The starting design is a 70-residue minibinder whose three helices sit against a mostly helical patch of a bacterial target, Hypoxic response protein 1.

Target sequence: MDVKEIMTPNPEYLLATSTLSDAAKKMRELDTGFLPIGDRATDKLIGTITDRDIVICGLAAGKDLNTPVENVMHKGVFYCFENDDVRKASKYMRENQIRRLVVLNDDKKLTGVLSLGDIAVNCPEERIKGETLEEISKH

Starting binder: QKEYLEQYEIAKPVFLRVLRRLDREDPEMFEKVKEFGRKMMNGEVPGFNISQRFLGGALYFIAEDVLASR

Structure prediction before any mutation:
């Protein structure tokens, strides 16, 4: 089973200069708590941001919603490829204690996001392993 | 002012989602975030502008709504 068969297709990322307000708006529009961040000039992903990051690392750290996402984001991207086997991606998530992977095509362009929720719905045996991951990952 | 209200409408769904999850999964962090919101609202954190104090109040009252809905 390939990652692209169960992932959430989403080619959208935020620019590093986008604000926390822009991030919150996009999260509401896409009904997601996770967005990749990229550089338009290179079309490369440079980080990620979550709804928890906006609240804890942003507002509770004294920033406002006009703060650029680059000041709050997690630098770097955990990723897999859309043609990877889901079990390989699930193992990678467990090993790195992460709940989401960015999904790329062969040209390293963003095509979607794979979540523990996607795995739970479509891969019952991997869901059991993912529940163990959730117990040790609190982010 | 109009800018503050717009920021609140944008932030509210994110605040609610995060605070519900914190209350369930990390109650110590929930209380820290709620208390920080209260301090922001009441002007107890030096150097914050009116917009940040307004958002602090929003954060605090949404946290109170989460507790009330237990």
């Amino acid at each position: 089973m390939d990652v692209k068969e169960i992932m959430t297709p989403n080619p959208e990322y935020l620019l590093a200069t986008s604000t926390l307000s822009d991030a919150a708006k996009k999260m509401r529009e896409l009904d997601t708590g996770f967005l990749p961040i990229g550089d338009r000039a290179t079309d490369k992903l440079i980080g990620t941001i979550t709804d928890r990051d906006i609240v804890i690392c942003g507002l509770a750290a004294g920033k406002d919603l006009n703060t650029p996402v680059e000041n709050v984001m997690h630098k770097g991207v955990f990723y897999c490829f859309e043609n990877d086997d889901v079990r390989k991606a699930s193992k990678y998530m467990r090993e790195n204690q992460i709940r989401r992977l960015v999904v790329l095509n062969d040209d390293k362009k963003l095509t979607g996001v794979l979540s523990l929720g996607d795995i739970a719905v479509n891969c019952p045996e991997e869901r059991i392993k993912g529940e163990t991951l959730e117990e040790i990952s609190k982010h | 002012q109009k800018e503050y209200l717009e920021q609140y409408e944008i932030a509210k769904p994110v605040f609610l989602r995060v605070l519900r999850r914190l209350d369930r999964e990390d109650p110590e962090m929930f209380e820290k975030v709620k208390e920080f919101g209260r301090k922001m609202m009441n002007g107890e954190v030096p150097g914050f502008n009116i917009s940040q104090r307004f958002l602090g109040g929003a954060l605090y009252f949404i946290a109170e709504d989460v507790l009330a809905s237990r």

Helix 1 supplies most of the interface. Its I10, V14, F15 and V18 lie along target A24, K25, D51, R52, V55 and L59, while its R17 and R21 form salt bridges with target D51. Helix 2 rests on target I56 and A60, and helix 3 meets the target loop carrying G62 and L65. All structures here, and all verdicts on whether binding rises, falls or holds steady, come from computation rather than measurement. Each step mutates the running best and is compared with it.

What does I10R do in helix 1? It ranks worse. The isoleucine lies against target A24 and K25, and with arginine the model finds no reliable placement for the binder. A positive charge may be unwelcome so near target K25 and R28.

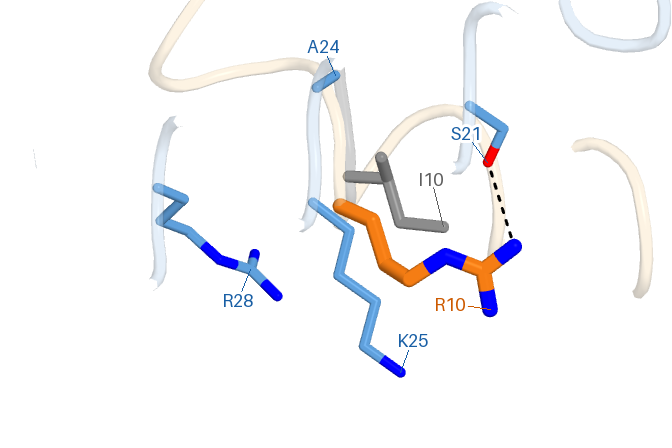
I10R beside target S21, A24, K25 and R28, with the old side chain gray, the new one orange and target residues blue. Dashes in these pictures mark polar contacts in a single prediction; the description keeps to bonds found in a majority of the models.

How does L22Y fare, farther along that helix? It is predicted to bind far more weakly. The leucine only grazes target R52 and I56, yet the tyrosine variant has no dependable bound structure. Perhaps the large ring does not fit the space available.

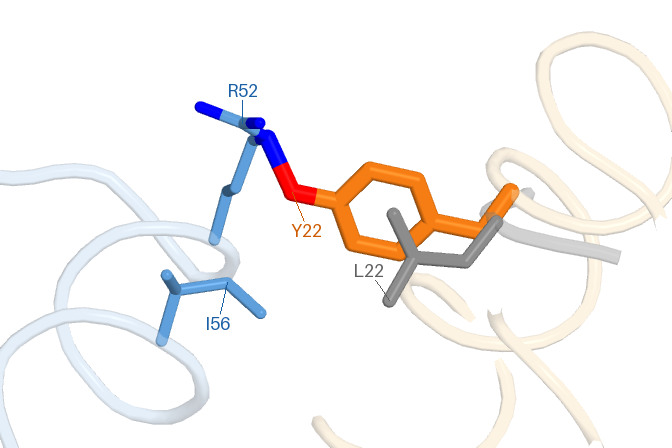
L22Y with target R52 and I56.

What about F36E in helix 2? This mutation is computed to be favorable and joins the running best. Glutamate rests on target A60, as phenylalanine does. Elsewhere, binder M40 gains contact with target L59 and binder F48 leaves target G62, so the benefit may come from neighboring residues resettling.

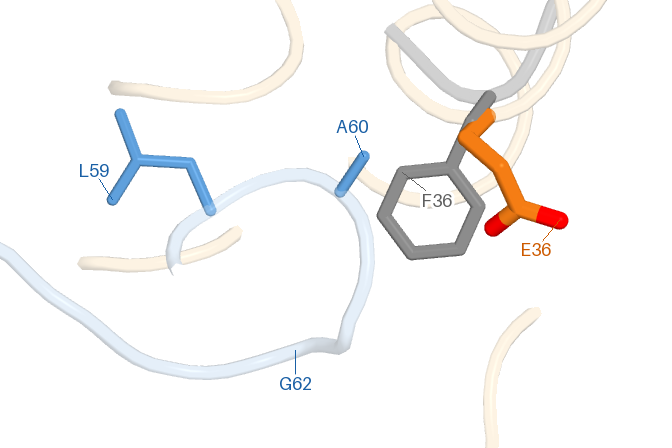
F36E near target L59, A60 and G62.

What happens with I10Q/V14H in helix 1? The pair ranks far worse, and its binding geometry is uncertain. The original residues both cover target A24, with I10 also reaching target K25 and V14 target D51. Polar replacements plausibly spoil this nonpolar packing, though their separate effects are unknown.

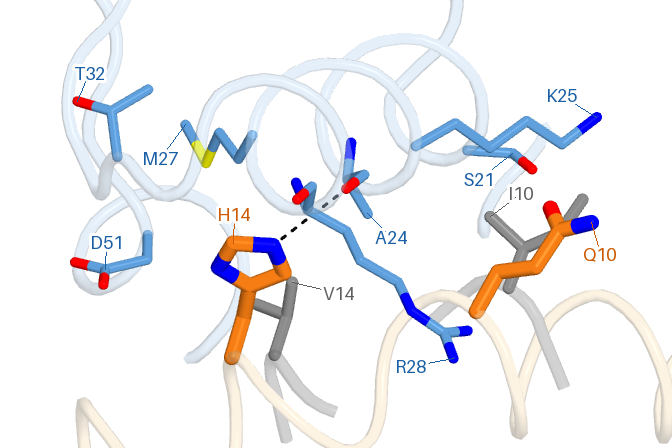
I10Q/V14H amid target S21, A24, K25, M27, R28, T32 and D51.

Does E9F, also in helix 1, change anything? Predicted binding stays about the same, and E9 is retained. A backbone hydrogen bond between E9 and target R28 gives way to a glancing contact, suggesting that this bond contributes little.

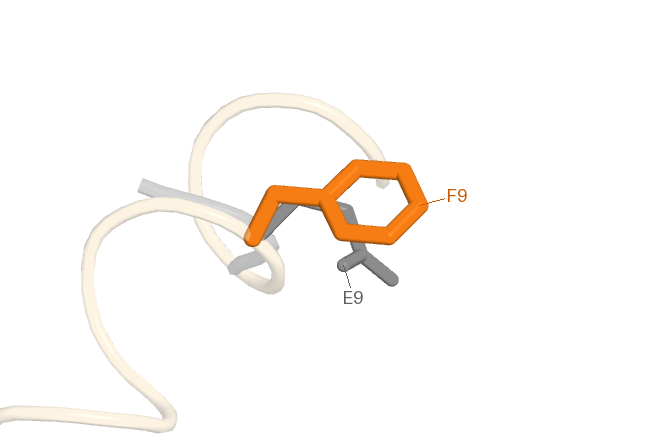
E9F, with no target residue close enough to be drawn.

How does E25S/V33D, spanning helices 1 and 2, compare? By the model, it is far less likely to bind and cannot be placed with confidence. Binder E25 only brushes target K138, as binder V33 does target V55 and I56. Aspartate forms helices poorly and may be costly in nonpolar surroundings, but neither mutation is tested alone.

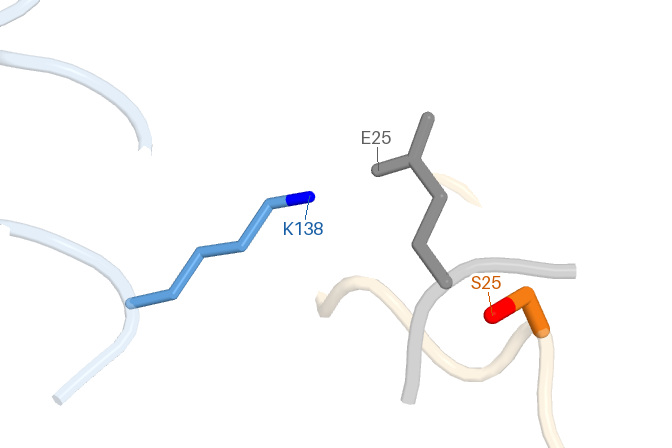
E25S near target K138, with the variant laid onto the earlier design's pose.

What comes of A11V in helix 1? It is predicted to strengthen binding and is carried forward. Both side chains meet target L65, and valine's extra methyl groups probably fill the space there more fully. Binder R17 also picks up a salt bridge with target D31.

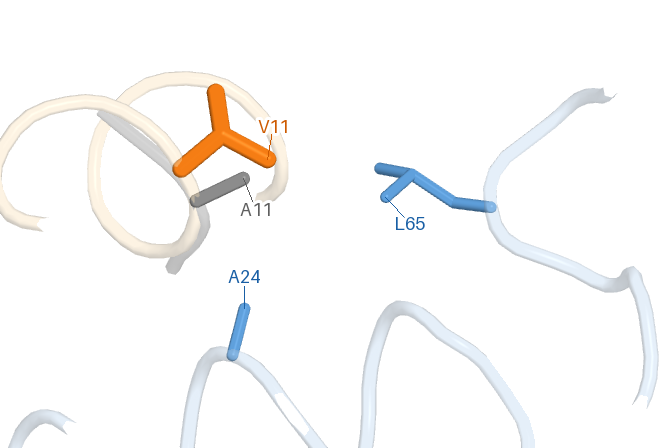
A11V with target A24 and L65.

And M29E in helix 2? It ranks about level, so methionine stays. Either residue leans on target I56, glutamate presumably through its methylene groups. Binder D26 loses its salt bridge with target R52 while binder F48 regains target G62, changes that may offset each other.

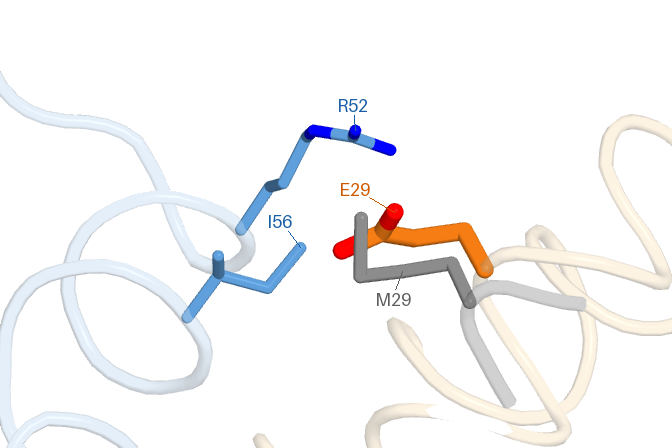
M29E beside target R52 and I56.

What is the effect of E25N at the end of helix 1? The computed result is essentially neutral, and the running best stands. Glutamate's faint contact with target K138 disappears, and asparagine finds no lasting partner. Binder R17 also stops packing against target D51, at no evident cost.

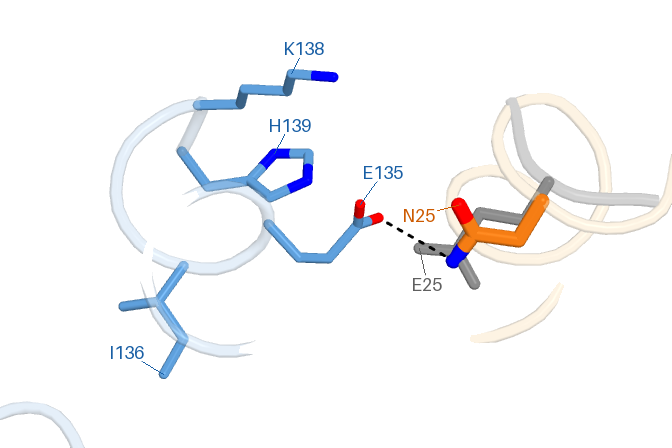
E25N near target E135, I136, K138 and H139.

How about E25F at the same position? It is predicted to weaken binding sharply, leaving no trustworthy pose. Losing the light touch on target K138 cannot explain this, since asparagine loses it too. A bulky hydrophobic ring may suit this polar edge poorly.

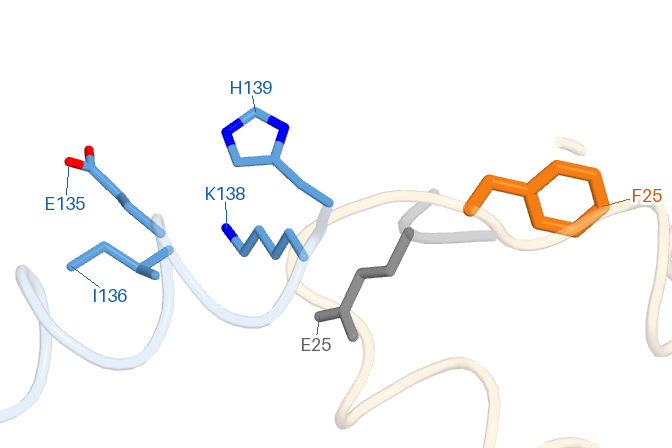
E25F near target E135, I136, K138 and H139.

What does F48L do in the loop before helix 3? It ranks better and becomes part of the running best. Phenylalanine has no consistent target contact at this stage, whereas leucine just reaches target G62. Binder Q52 now also lies against target D64, so the smaller side chain may help helix 3 settle.

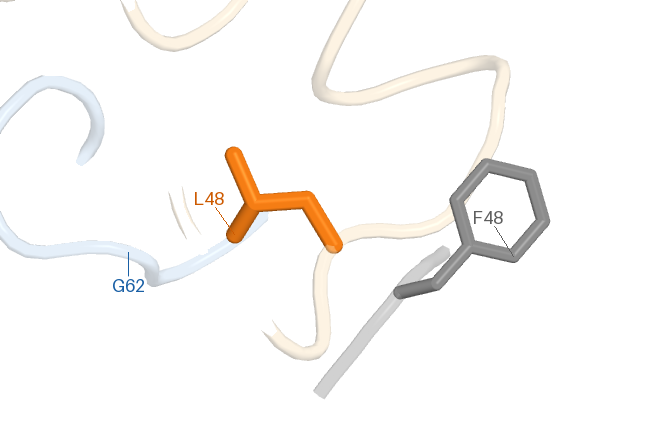
F48L beside target G62.

Where does E36L/L59Y, in binder helices 2 and 3, land? It is computed to be strongly unfavorable. Binder residue 36 shifts from target A60 to target L59. The binder's own L59 skims target V55 and A60, while its tyrosine replacement presses on target V55 and G58 and hydrogen bonds to the V55 backbone. Target L59 gains binder V33 but loses binder F15. These contacts do not readily explain so large a drop, and neither mutation can be singled out.

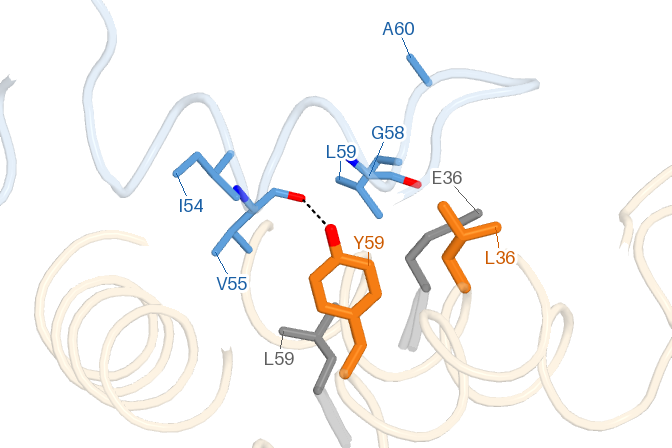
E36L/L59Y with target I54, V55, G58, L59 and A60.

Does V33I in helix 2 make a difference? The ranking hardly moves, and valine is kept. Isoleucine turns light contact with target V55 and I56 into firmer packing on I56, and binder E25 settles against target K138. Closer contact here brings no clear predicted gain.

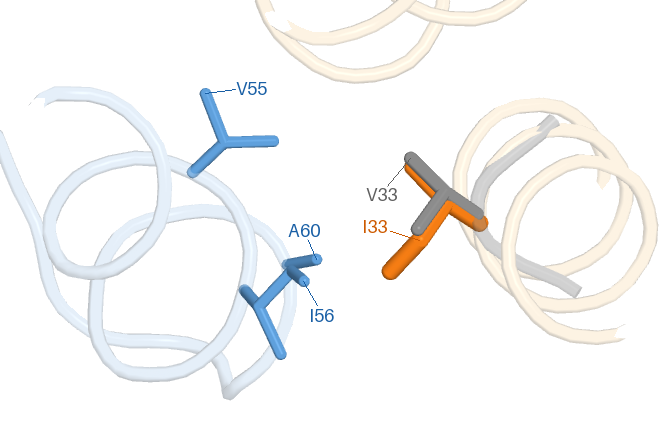
V33I with target V55, I56 and A60.

What follows from V14Y in helix 1? The model makes this variant far less likely to bind and gives it no convincing placement. Valine sits against target A24 and D51 in the middle of the interface, where tyrosine is probably too large. That would also fit the earlier result for the pair containing V14H.

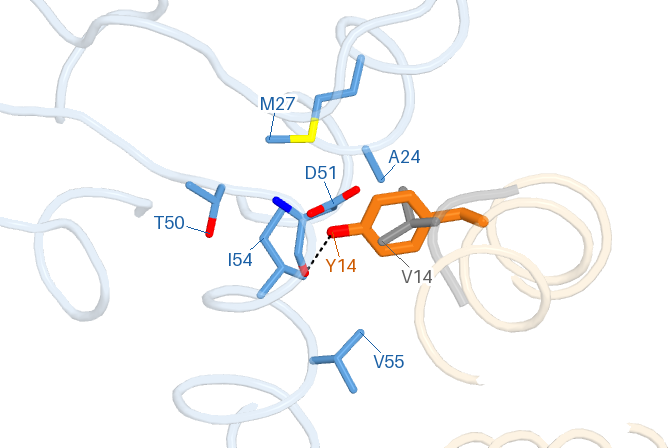
V14Y among target A24, M27, T50, D51, I54 and V55.

How does D26P play out in the loop after helix 1? It ranks far worse, with the bound arrangement unresolved. Aspartate only grazes target R52 in the running best, and the M29E variant loses their salt bridge without penalty. Proline's rigid backbone may therefore be the trouble, distorting the turn between helices.

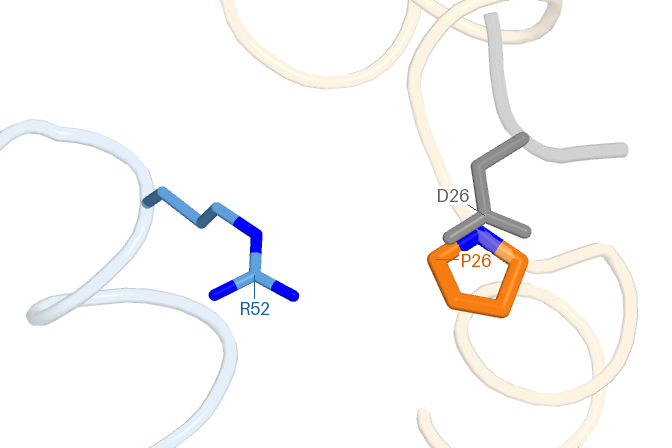
D26P beside target R52.

What does E25N do now that F48L is in place? Predicted binding is again about unchanged, and glutamate remains. This time E25 has a salt bridge with target R99, while asparagine holds no stable contact. That bridge appears dispensable.

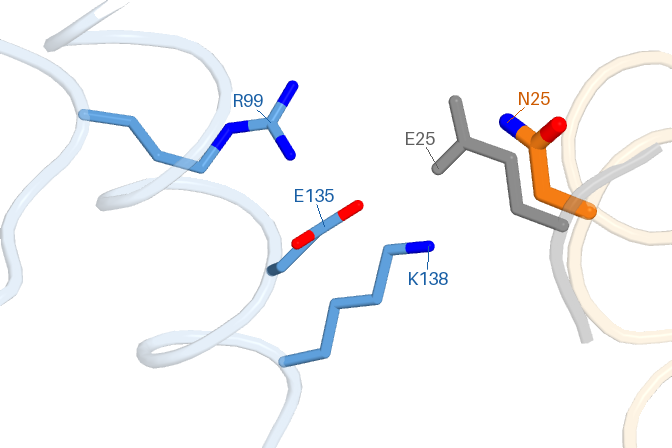
E25N near target R99, E135 and K138.

What is the verdict on I10Y/F15I in helix 1? The pair is predicted to bind more tightly, and both mutations are kept. Where I10 now meets only target K25, tyrosine spreads across target A24, K25 and R28. I15 keeps target L59 but gives up phenylalanine's contact with target V55.

Nearby, binder Y4 gains a hydrogen bond to target D64 and contact with target L65, binder Q7 moves from target L65 to S21, and binder E9 and P13 release target R28. The tyrosine ring may suit the long carbon stems of lysine and arginine, but the credit belongs to the pair.

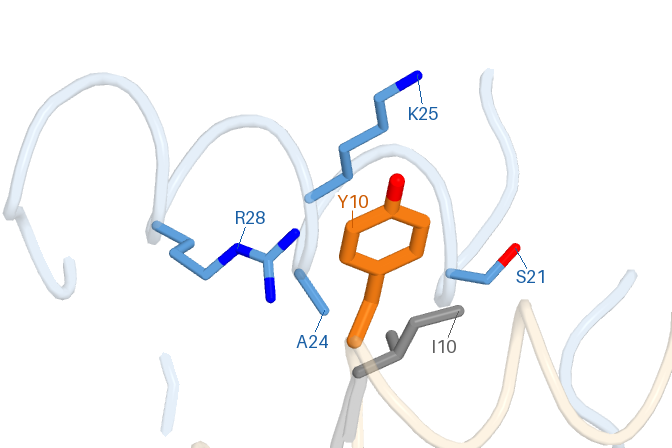
I10Y with target S21, A24, K25 and R28.

How does V18N fare in the same helix? It is computed to be unfavorable, so valine stays. Both residues contact target D51, R52 and V55. Binder Q7 gains a hydrogen bond to target N66, and binder V14 reaches target M27 and I54. However, binder Y4 loses its hydrogen bond to target D64, and binder Y10 and V11 lose target R28 and S21, respectively. Burying a polar amide may cost more than the new contacts return.

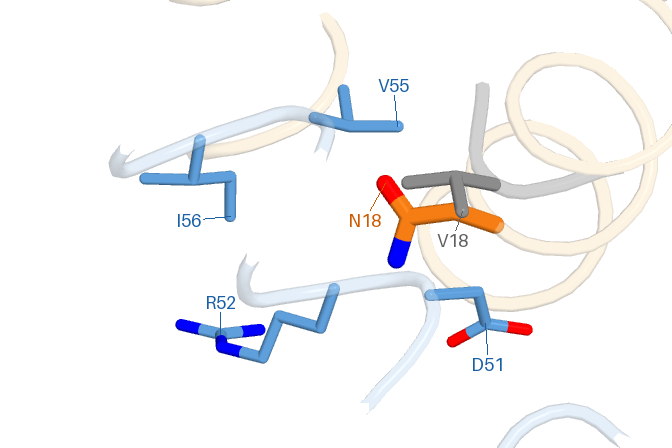
V18N with target D51, R52, V55 and I56.

The best design overall carries I10Y/A11V/F15I/F36E/F48L. It ranks far better than the start, and its interface is predicted with confidence.

Final binder: QKEYLEQYEYVKPVILRVLRRLDREDPEMFEKVKEEGRKMMNGEVPGLNISQRFLGGALYFIAEDVLASR

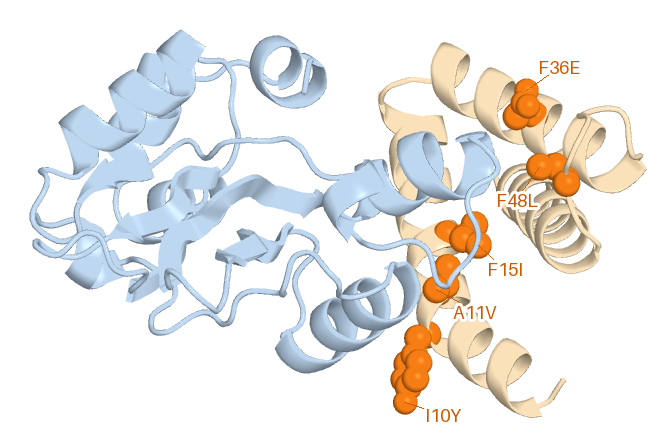
The whole final complex, with the target pale blue, the binder pale orange and side chains that differ from the start as orange spheres.

For this target, the predictions favor a largely nonpolar face on binder helix 1 with carefully sized side chains. Valines at 11, 14 and 18 cover the target from L65 and A24 across to D51, R52 and V55. Binder Y10 and I15, favored as a pair, lie over target K25 and R28 and against target L59, respectively, while binder L22 meets target I56. Binder R17 and R21 pair with target D51, although no step tests them.

Around that core, the preferred design has glutamate at 36 and leucine at 48. Its M29, M40 and L59 cover target I56, L59 and A60, and its Y4, Q52 and L55 hold the target loop from G62 to L65. The model allows some latitude at binder positions 9 and 29, and accepts asparagine at 25 and isoleucine at 33. It disfavors arginine at 10, aromatic bulk at 14, 22 or 25, a polar amide at 18 and proline at 26, along with the combinations I10Q/V14H, E25S/V33D and E36L/L59Y.